Client: The binder covers a helix of an N-acetyltransferase, where glutamates border a hydrophobic patch, plus nearby loops and strands.

Target: MIKELHTQRLHLRRLAVSDSPRLFKLWSDPDVTKYMNITTFTHETQATEMIELLEELAHAGEAIRFSIIERNSNEIIGTCGFNSIDLDNAKVEIGYDIAKAYWGMGYAPEGIKALIEYAFETLKINRIEAKVEPANVNSIKVLQKLHFTFEGKLRQYENSKGNFIDINIYSLLKTD

Starting minibinder: MSESAALEVAARMLSSVGREQAVRLLPRMEAFLRRRGVDVEEDEFWRELRRKYRAELARVEAR

This is the structural model for those sequences.
């Protein structure tokens, strides 16, 4: 699988264990983790283990995650990638998280657009999915900006942090 | 018996994906845990979680 992607402002590269201190800071911020299906991290070793697990899944072709690096500052501002890769059905699910200080600056759509292009052009994917809680208006705006189609709301679809939550399903097809 | 960060991260990964994907990922999570010294056959937390996903696998395979 590809090791890196470039955009106008961003360098997306595979996770490294050396990212642990910075990613711990992101994943210990409850504003960042609010709509993620994880409990906010409390120890840096949790970030180290997550990075190692995500890289093992990437080597197995099951998922892939990139650190999002802002090119001028060389600072990690988030992560993005495919939460699942299903080559038999030519579909992937995207996911991302951005540090709060970098919200509203167009970084998420910029990074996700590069993932969309990689999925369609290199991986030969047909369908890209996104799962979003209805209350996550910022993510919905990102998906709308990228021309994802709303397909429906799955009622009480997931158990997240002890509560059953609704999930909106969005998709983008190669022919869209 | 204290849980390692590896156990917590692997369990969170399984809970963060759809049920069918979680079942498919189960062997990879166990390999990850074994490399970190976790006895996946004897750890009580992991055994209960594995039992849950094995029940789901049996339902899927019965179709």
């Amino acid at each position: 699988m590809i090791k890196e992607l470039h955009t106008q402002r961003l360098h997306l590269r595979r996770l490294a264990v050396s990212d642990s201190p910075r990613l711990f800071k992101l994943w210990s911020d409850p504003d960042v983790t609010k709509y993620m299906n994880i409990t906010t991290f409390t120890h840096e070793t949790q970030a180290t283990e997550m990075i190692e697990l995500l890289e093992e899944l990437a080597h197995a072709g099951e998922a892939i995650r990139f650190s999002i690096i802002e090119r001028n500052s060389n600072e990690i501002i988030g992560t993005c990638g495919f939460n699942s890769i299903d080559l038999d059905n030519a579909k992937v699910e995207i996911g991302y998280d951005i540090a709060k200080a970098y919200w509203g600056m167009g970084y998420a759509p910029e990074g996700i657009k590069a993932l969309i292009e990689y999925a369609f052009e290199t991986l030969k994917i047909n369908r890209i999915e996104a799962k979003v809680e209805p209350a996550n208006v910022n993510s919905i705006k990102v998906l709308q900006k990228l021309h994802f189609t709303f397909e429906g709301k799955l009622r009480q679809y997931e158990n997240s942090k002890g509560n059953f939550i609704d999930i909106n399903i969005y998709s983008l097809l190669k022919t869209d | 018996m204290s849980e390692s960060a590896a156990l917590e991260v692997a369990a969170r990964m399984l809970s963060s994906v759809g049920r069918e994907q979680a079942v498919r990922l189960l062997p990879r999570m166990e390999a990850f845990l074994r490399r970190r010294g976790v006895d996946v056959e004897e750890d009580e937390f992991w055994r209960e979680l594995r039992r849950k996903y094995r029940a789901e696998l049996a339902r899927v395979e019965a179709r």

Consultant: All structures and binding outcomes here are computed, not measured.

Client: Binder A10, in helix 1, grazes target L53. Does A10E retain, exceed or fall short of the starting design's binding?

Consultant: It falls far short in the predictions, with no reliable bound pose. A carboxylate probably suits neither that leucine nor the acidic surroundings.

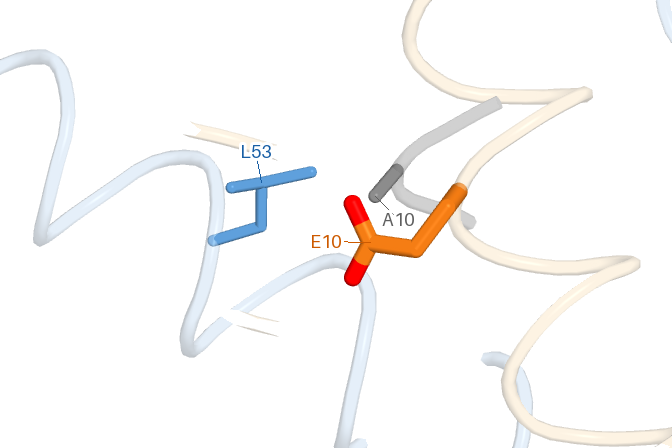
A10E beside target L53, with the old side chain gray, the new orange and the target blue. In every panel, a dashed line is a polar contact in that particular model; only those that persist from model to model count as bonds in the text.

Client: Binder L25 touches target E62, F32 rests on E52, L53 and E56, and R36 forms salt bridges with E49, E52 and E56. Is L25G+F32Y+R36Q worse at binding?

Consultant: Yes, it is predicted to be far worse, with no convincing placement. Lost charge pairing or a helix loosened by glycine could contribute.

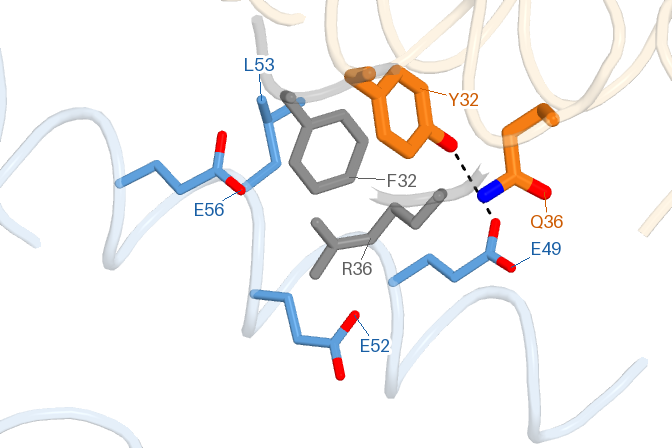
F32Y and R36Q with target E49, E52, L53 and E56.

Client: Binder A6 brushes target E49, and R35 pairs with E56, beside F32's patch. Would I regret ordering A6S+F32G+R35D?

Consultant: Probably; predicted binding drops sharply and the pose is uncertain. Removing the ring and facing E56 with an acid may both hurt.

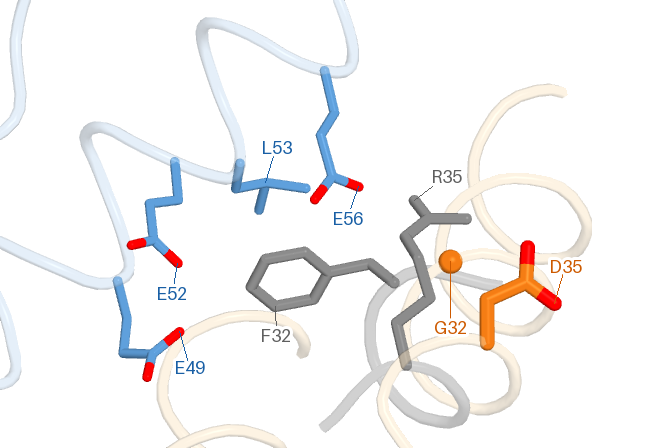
F32G and R35D, overlaid on the earlier pose, with target E49, E52, L53 and E56.

Client: How does A6H+L25H+F32Y compare, at those same contacts with target E49, E62 and the L53 patch?

Consultant: Its modelled binding falls short of the start, without a dependable pose. Crowding is possible, but no single change can be blamed.

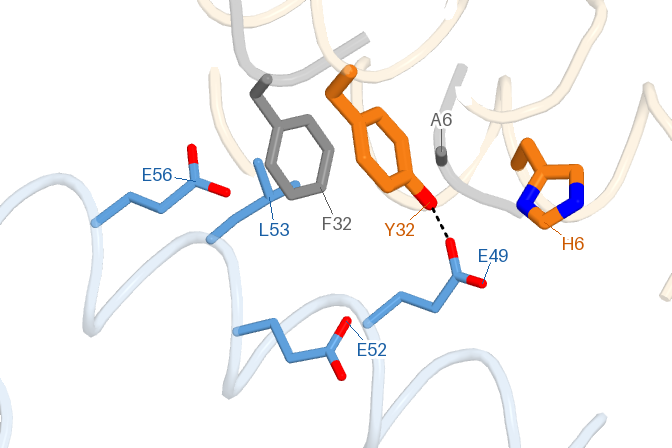
F32Y and A6H with target E49, E52, L53 and E56.

Client: Is L25V alone, shortening the helix 2 leucine against target E62, worse?

Consultant: No, it is predicted to bind better and becomes the best design so far. Valine touches target L57 as well as E62, perhaps fitting more snugly, although binder V9, S15 and M29 lose contacts with L53, N37 and L57, respectively.

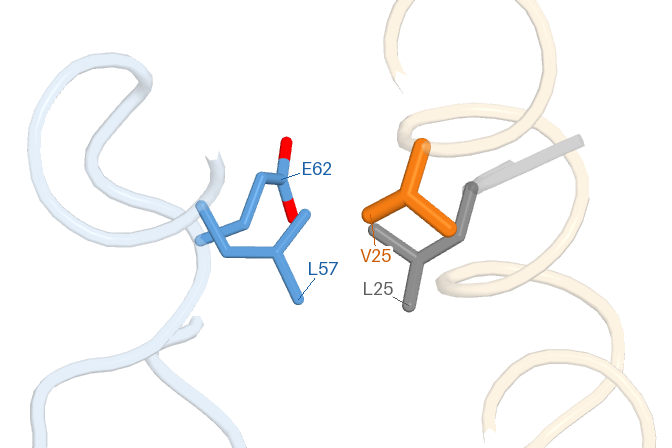
L25V with target L57 and E62.

Client: Now binder A10 lies near target L53, R28 touches A60, and R36 pairs with E49 and E52. Would I regret adding A10L+R28K+R36Y?

Consultant: Probably; computed binding is far worse, with no trustworthy pose. Tyrosine cannot replace arginine's charge, though the other changes may also matter.

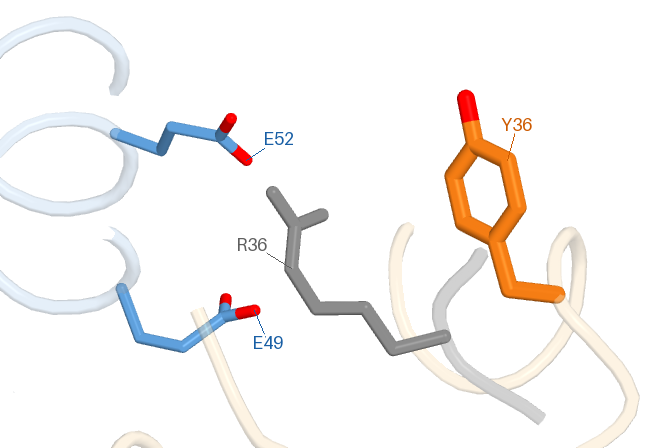
R36Y, overlaid on the earlier pose, with target E49 and E52.

Client: Binder A6 now sits against target E49. Does A6K retain binding?

Consultant: It is predicted to fall far short, and no clear pose emerges. Despite the nearby acid, this position may lack room for a long side chain.

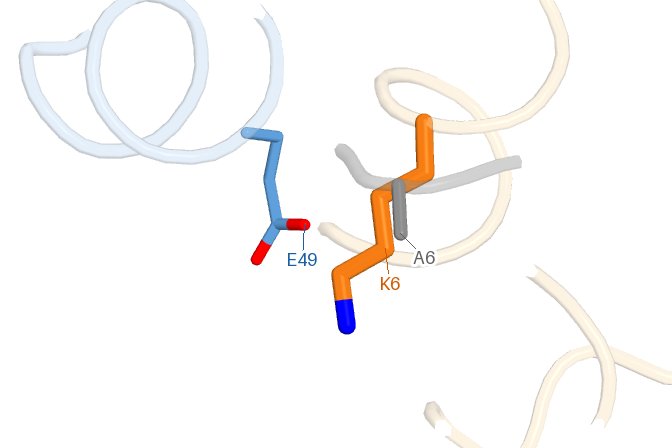
A6K with target E49.

Client: Binder A31, in helix 2, has no lasting target contact. Is A31R worse?

Consultant: No, predicted binding is equivalent, and the change is left out. Arginine finds no steady partner either. Elsewhere, binder M1 gains contact with target H43, while V9 loses Q46.

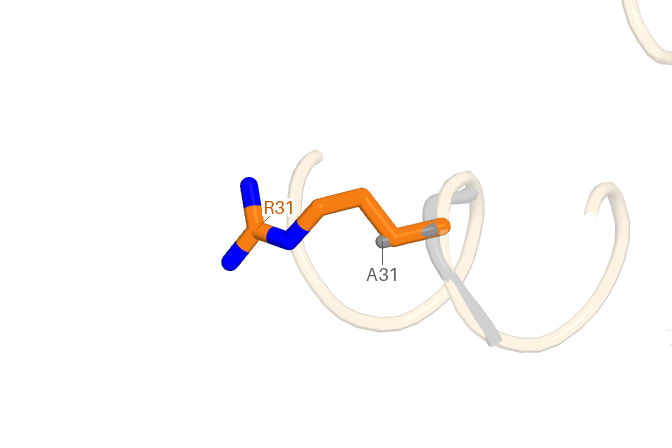
A31R, with no target residue close enough to draw.

Client: Binder R12, in helix 1, hydrogen-bonds to target N37. Would I regret R12Q?

Consultant: No, predicted binding improves, so it joins L25V. Glutamine lies against target I38, and binder F32 gains contact with E49. A shorter, neutral side chain may settle better against this loop.

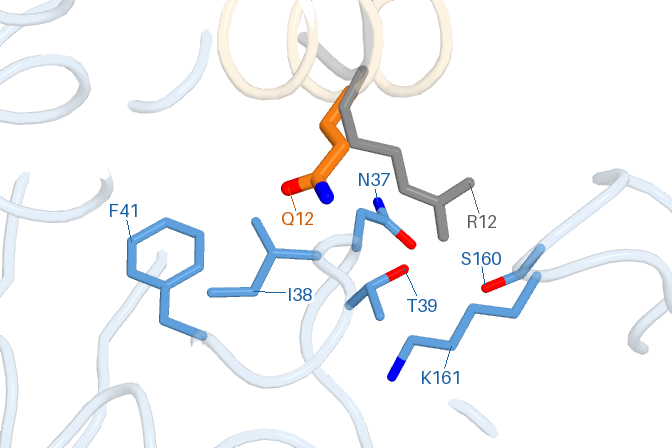
R12Q with target N37, I38, T39, F41, S160 and K161.

Client: Binder A31 still has no partner. How does A31R compare on this background?

Consultant: It retains the predicted binding and again is not kept. Binder S2 gains a hydrogen bond to target E49, but the arginine remains unengaged.

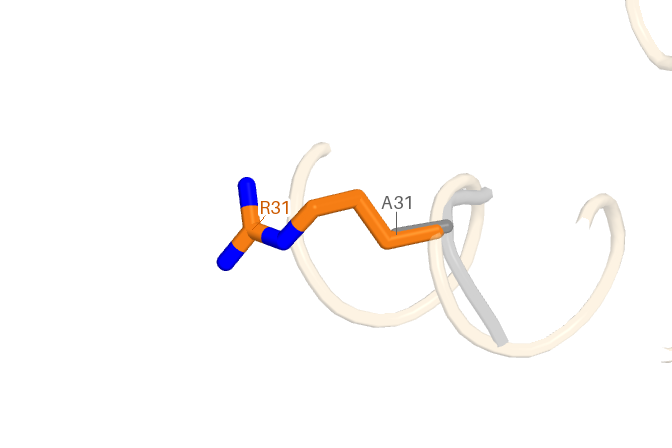
A31R, with no target residue nearby.

Client: Binder S2 skims target E49, M13 contacts L53, L54 and L57, and A31 remains free. Is S2R+M13V+A31R worse?

Consultant: No, it is predicted to be better, and all three carry forward. R2 forms salt bridges with target E49 and E52, V13 nestles against M50 and L53, and R31 stays free. Charge pairing, repacking or both could explain the gain.

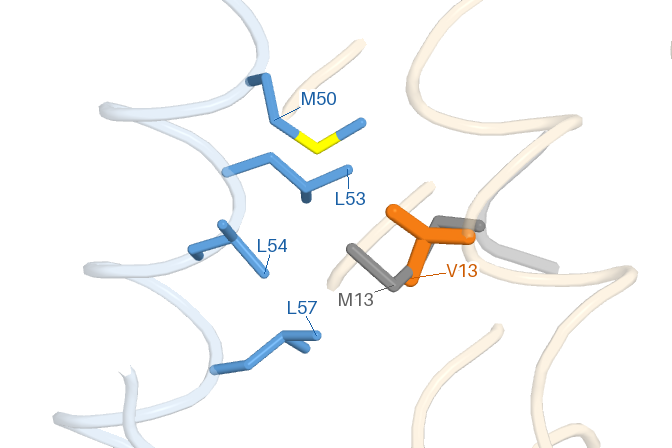
M13V with target M50, L53, L54 and L57.

Client: Binder R36 also pairs with target E49 and E52. Would I regret R36A?

Consultant: Probably; modelled binding gets worse. Alanine hardly reaches E49, and binder Q21 loses its hydrogen bond to the target's N83 backbone. R2 apparently cannot make up for the missing salt bridges, so R36 stays.

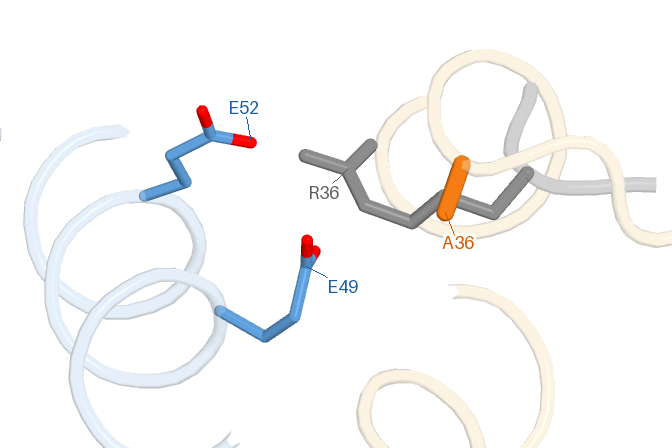
R36A with target E49 and E52.

Client: Binder V60, in helix 3, makes no steady target contact. Does V60R retain, exceed or fall short of the best design so far?

Consultant: It retains the computed binding, probably because arginine also stays outside the interface. Valine remains.

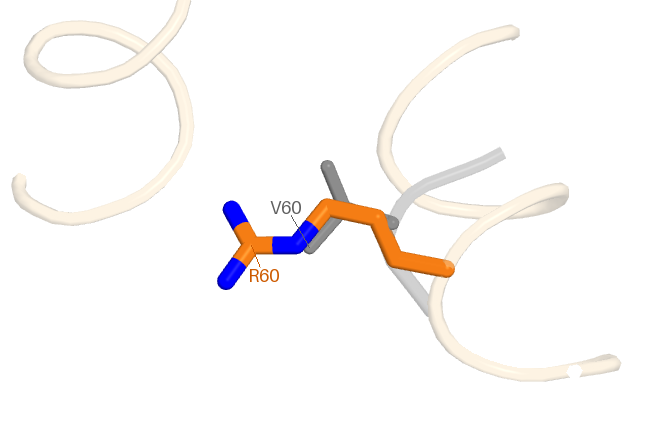
V60R, with no target residue nearby.

Client: Binder R24 pairs with target E62, F32 covers E49, E52 and L53, and R36 bridges E49 and E52. Is R24N+F32D+R36E worse?

Consultant: Yes, far worse by prediction, with no credible pose. It removes positive charges and a ring while setting acids against acids, which probably repels the target.

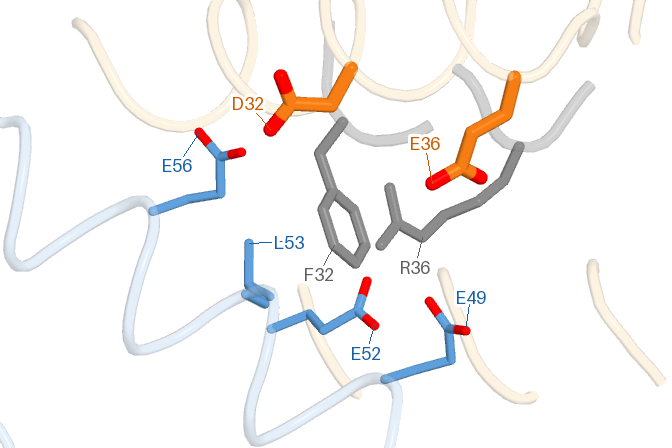
F32D and R36E, overlaid on the earlier pose, with target E49, E52, L53 and E56.

Client: Binder V9 sits among target F41, Q46, E49 and M50, V25 meets L57 and E62, and R36 holds its salt bridges. Would I regret V9F+V25Y+R36Y?

Consultant: Probably; expected binding falls steeply, leaving the pose unresolved. The rings may overfill both valine sites, and R36's charge is lost too.

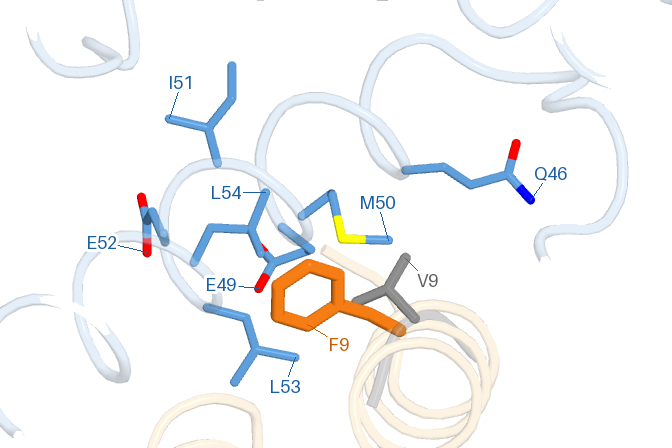
V9F, overlaid on the earlier pose, with target Q46 and E49 through L54.

Client: Binder Q21, in helix 2, hydrogen-bonds to the target backbone at E62 and N83 and touches S84. Does Q21M retain binding?

Consultant: Yes, predicted binding is about the same, and glutamine stays. Methionine rests against E62 and S84, so packing may offset the lost hydrogen bonds.

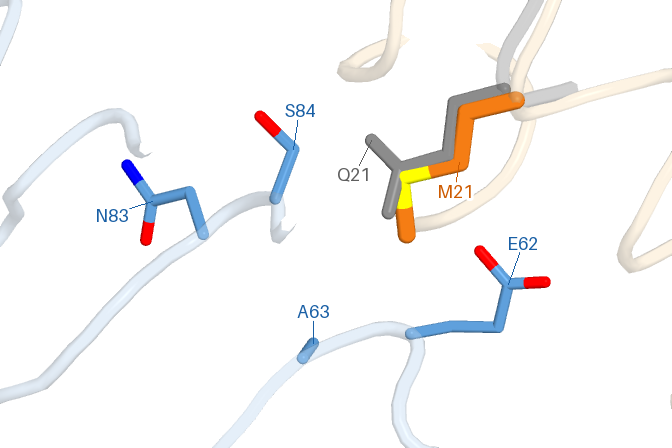
Q21M with target E62, A63, N83 and S84.

Client: Which design is best overall?

Consultant: S2R+R12Q+M13V+L25V+A31R, predicted to bind far better than the start, with a confidently modelled interface: MRESAALEVAAQVLSSVGREQAVRVLPRMERFLRRRGVDVEEDEFWRELRRKYRAELARVEAR

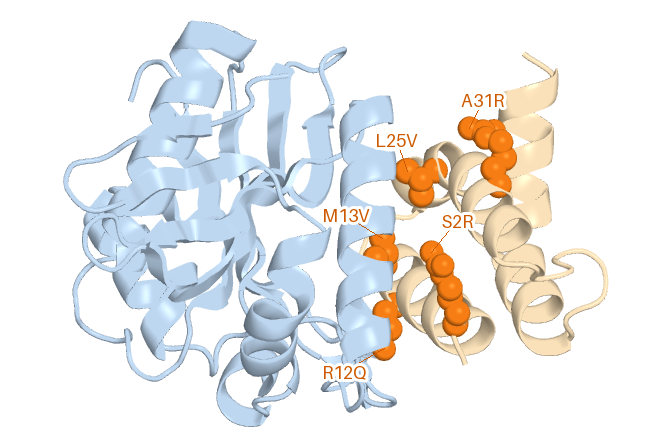
The final complex, with the target pale blue, the binder pale orange and changed side chains as orange spheres.

Client: What does this target want from a binder?

Consultant: The predictions favor compact hydrophobic packing bordered by positive charge. Binder V9, V13, V25, M29 and F32 cover the target's patch around M50, L53 and L57. Around it, binder R2 and R36 pair with target E49 and E52, R28 and R35 with E56, and R24 with E62; of these arginines, only R36 is tested alone. At the edges, binder position 12 favors glutamine over arginine, and 21 accepts glutamine or methionine. Positions 31 and 60 tolerate arginine without benefit on its own.

They also favor keeping alanine at binder positions 6 and 10, and avoiding new acids facing the target's helix or the loss of R36. Replacing F32 or putting rings at 9 and 25 looks risky, though that evidence comes only from combined changes.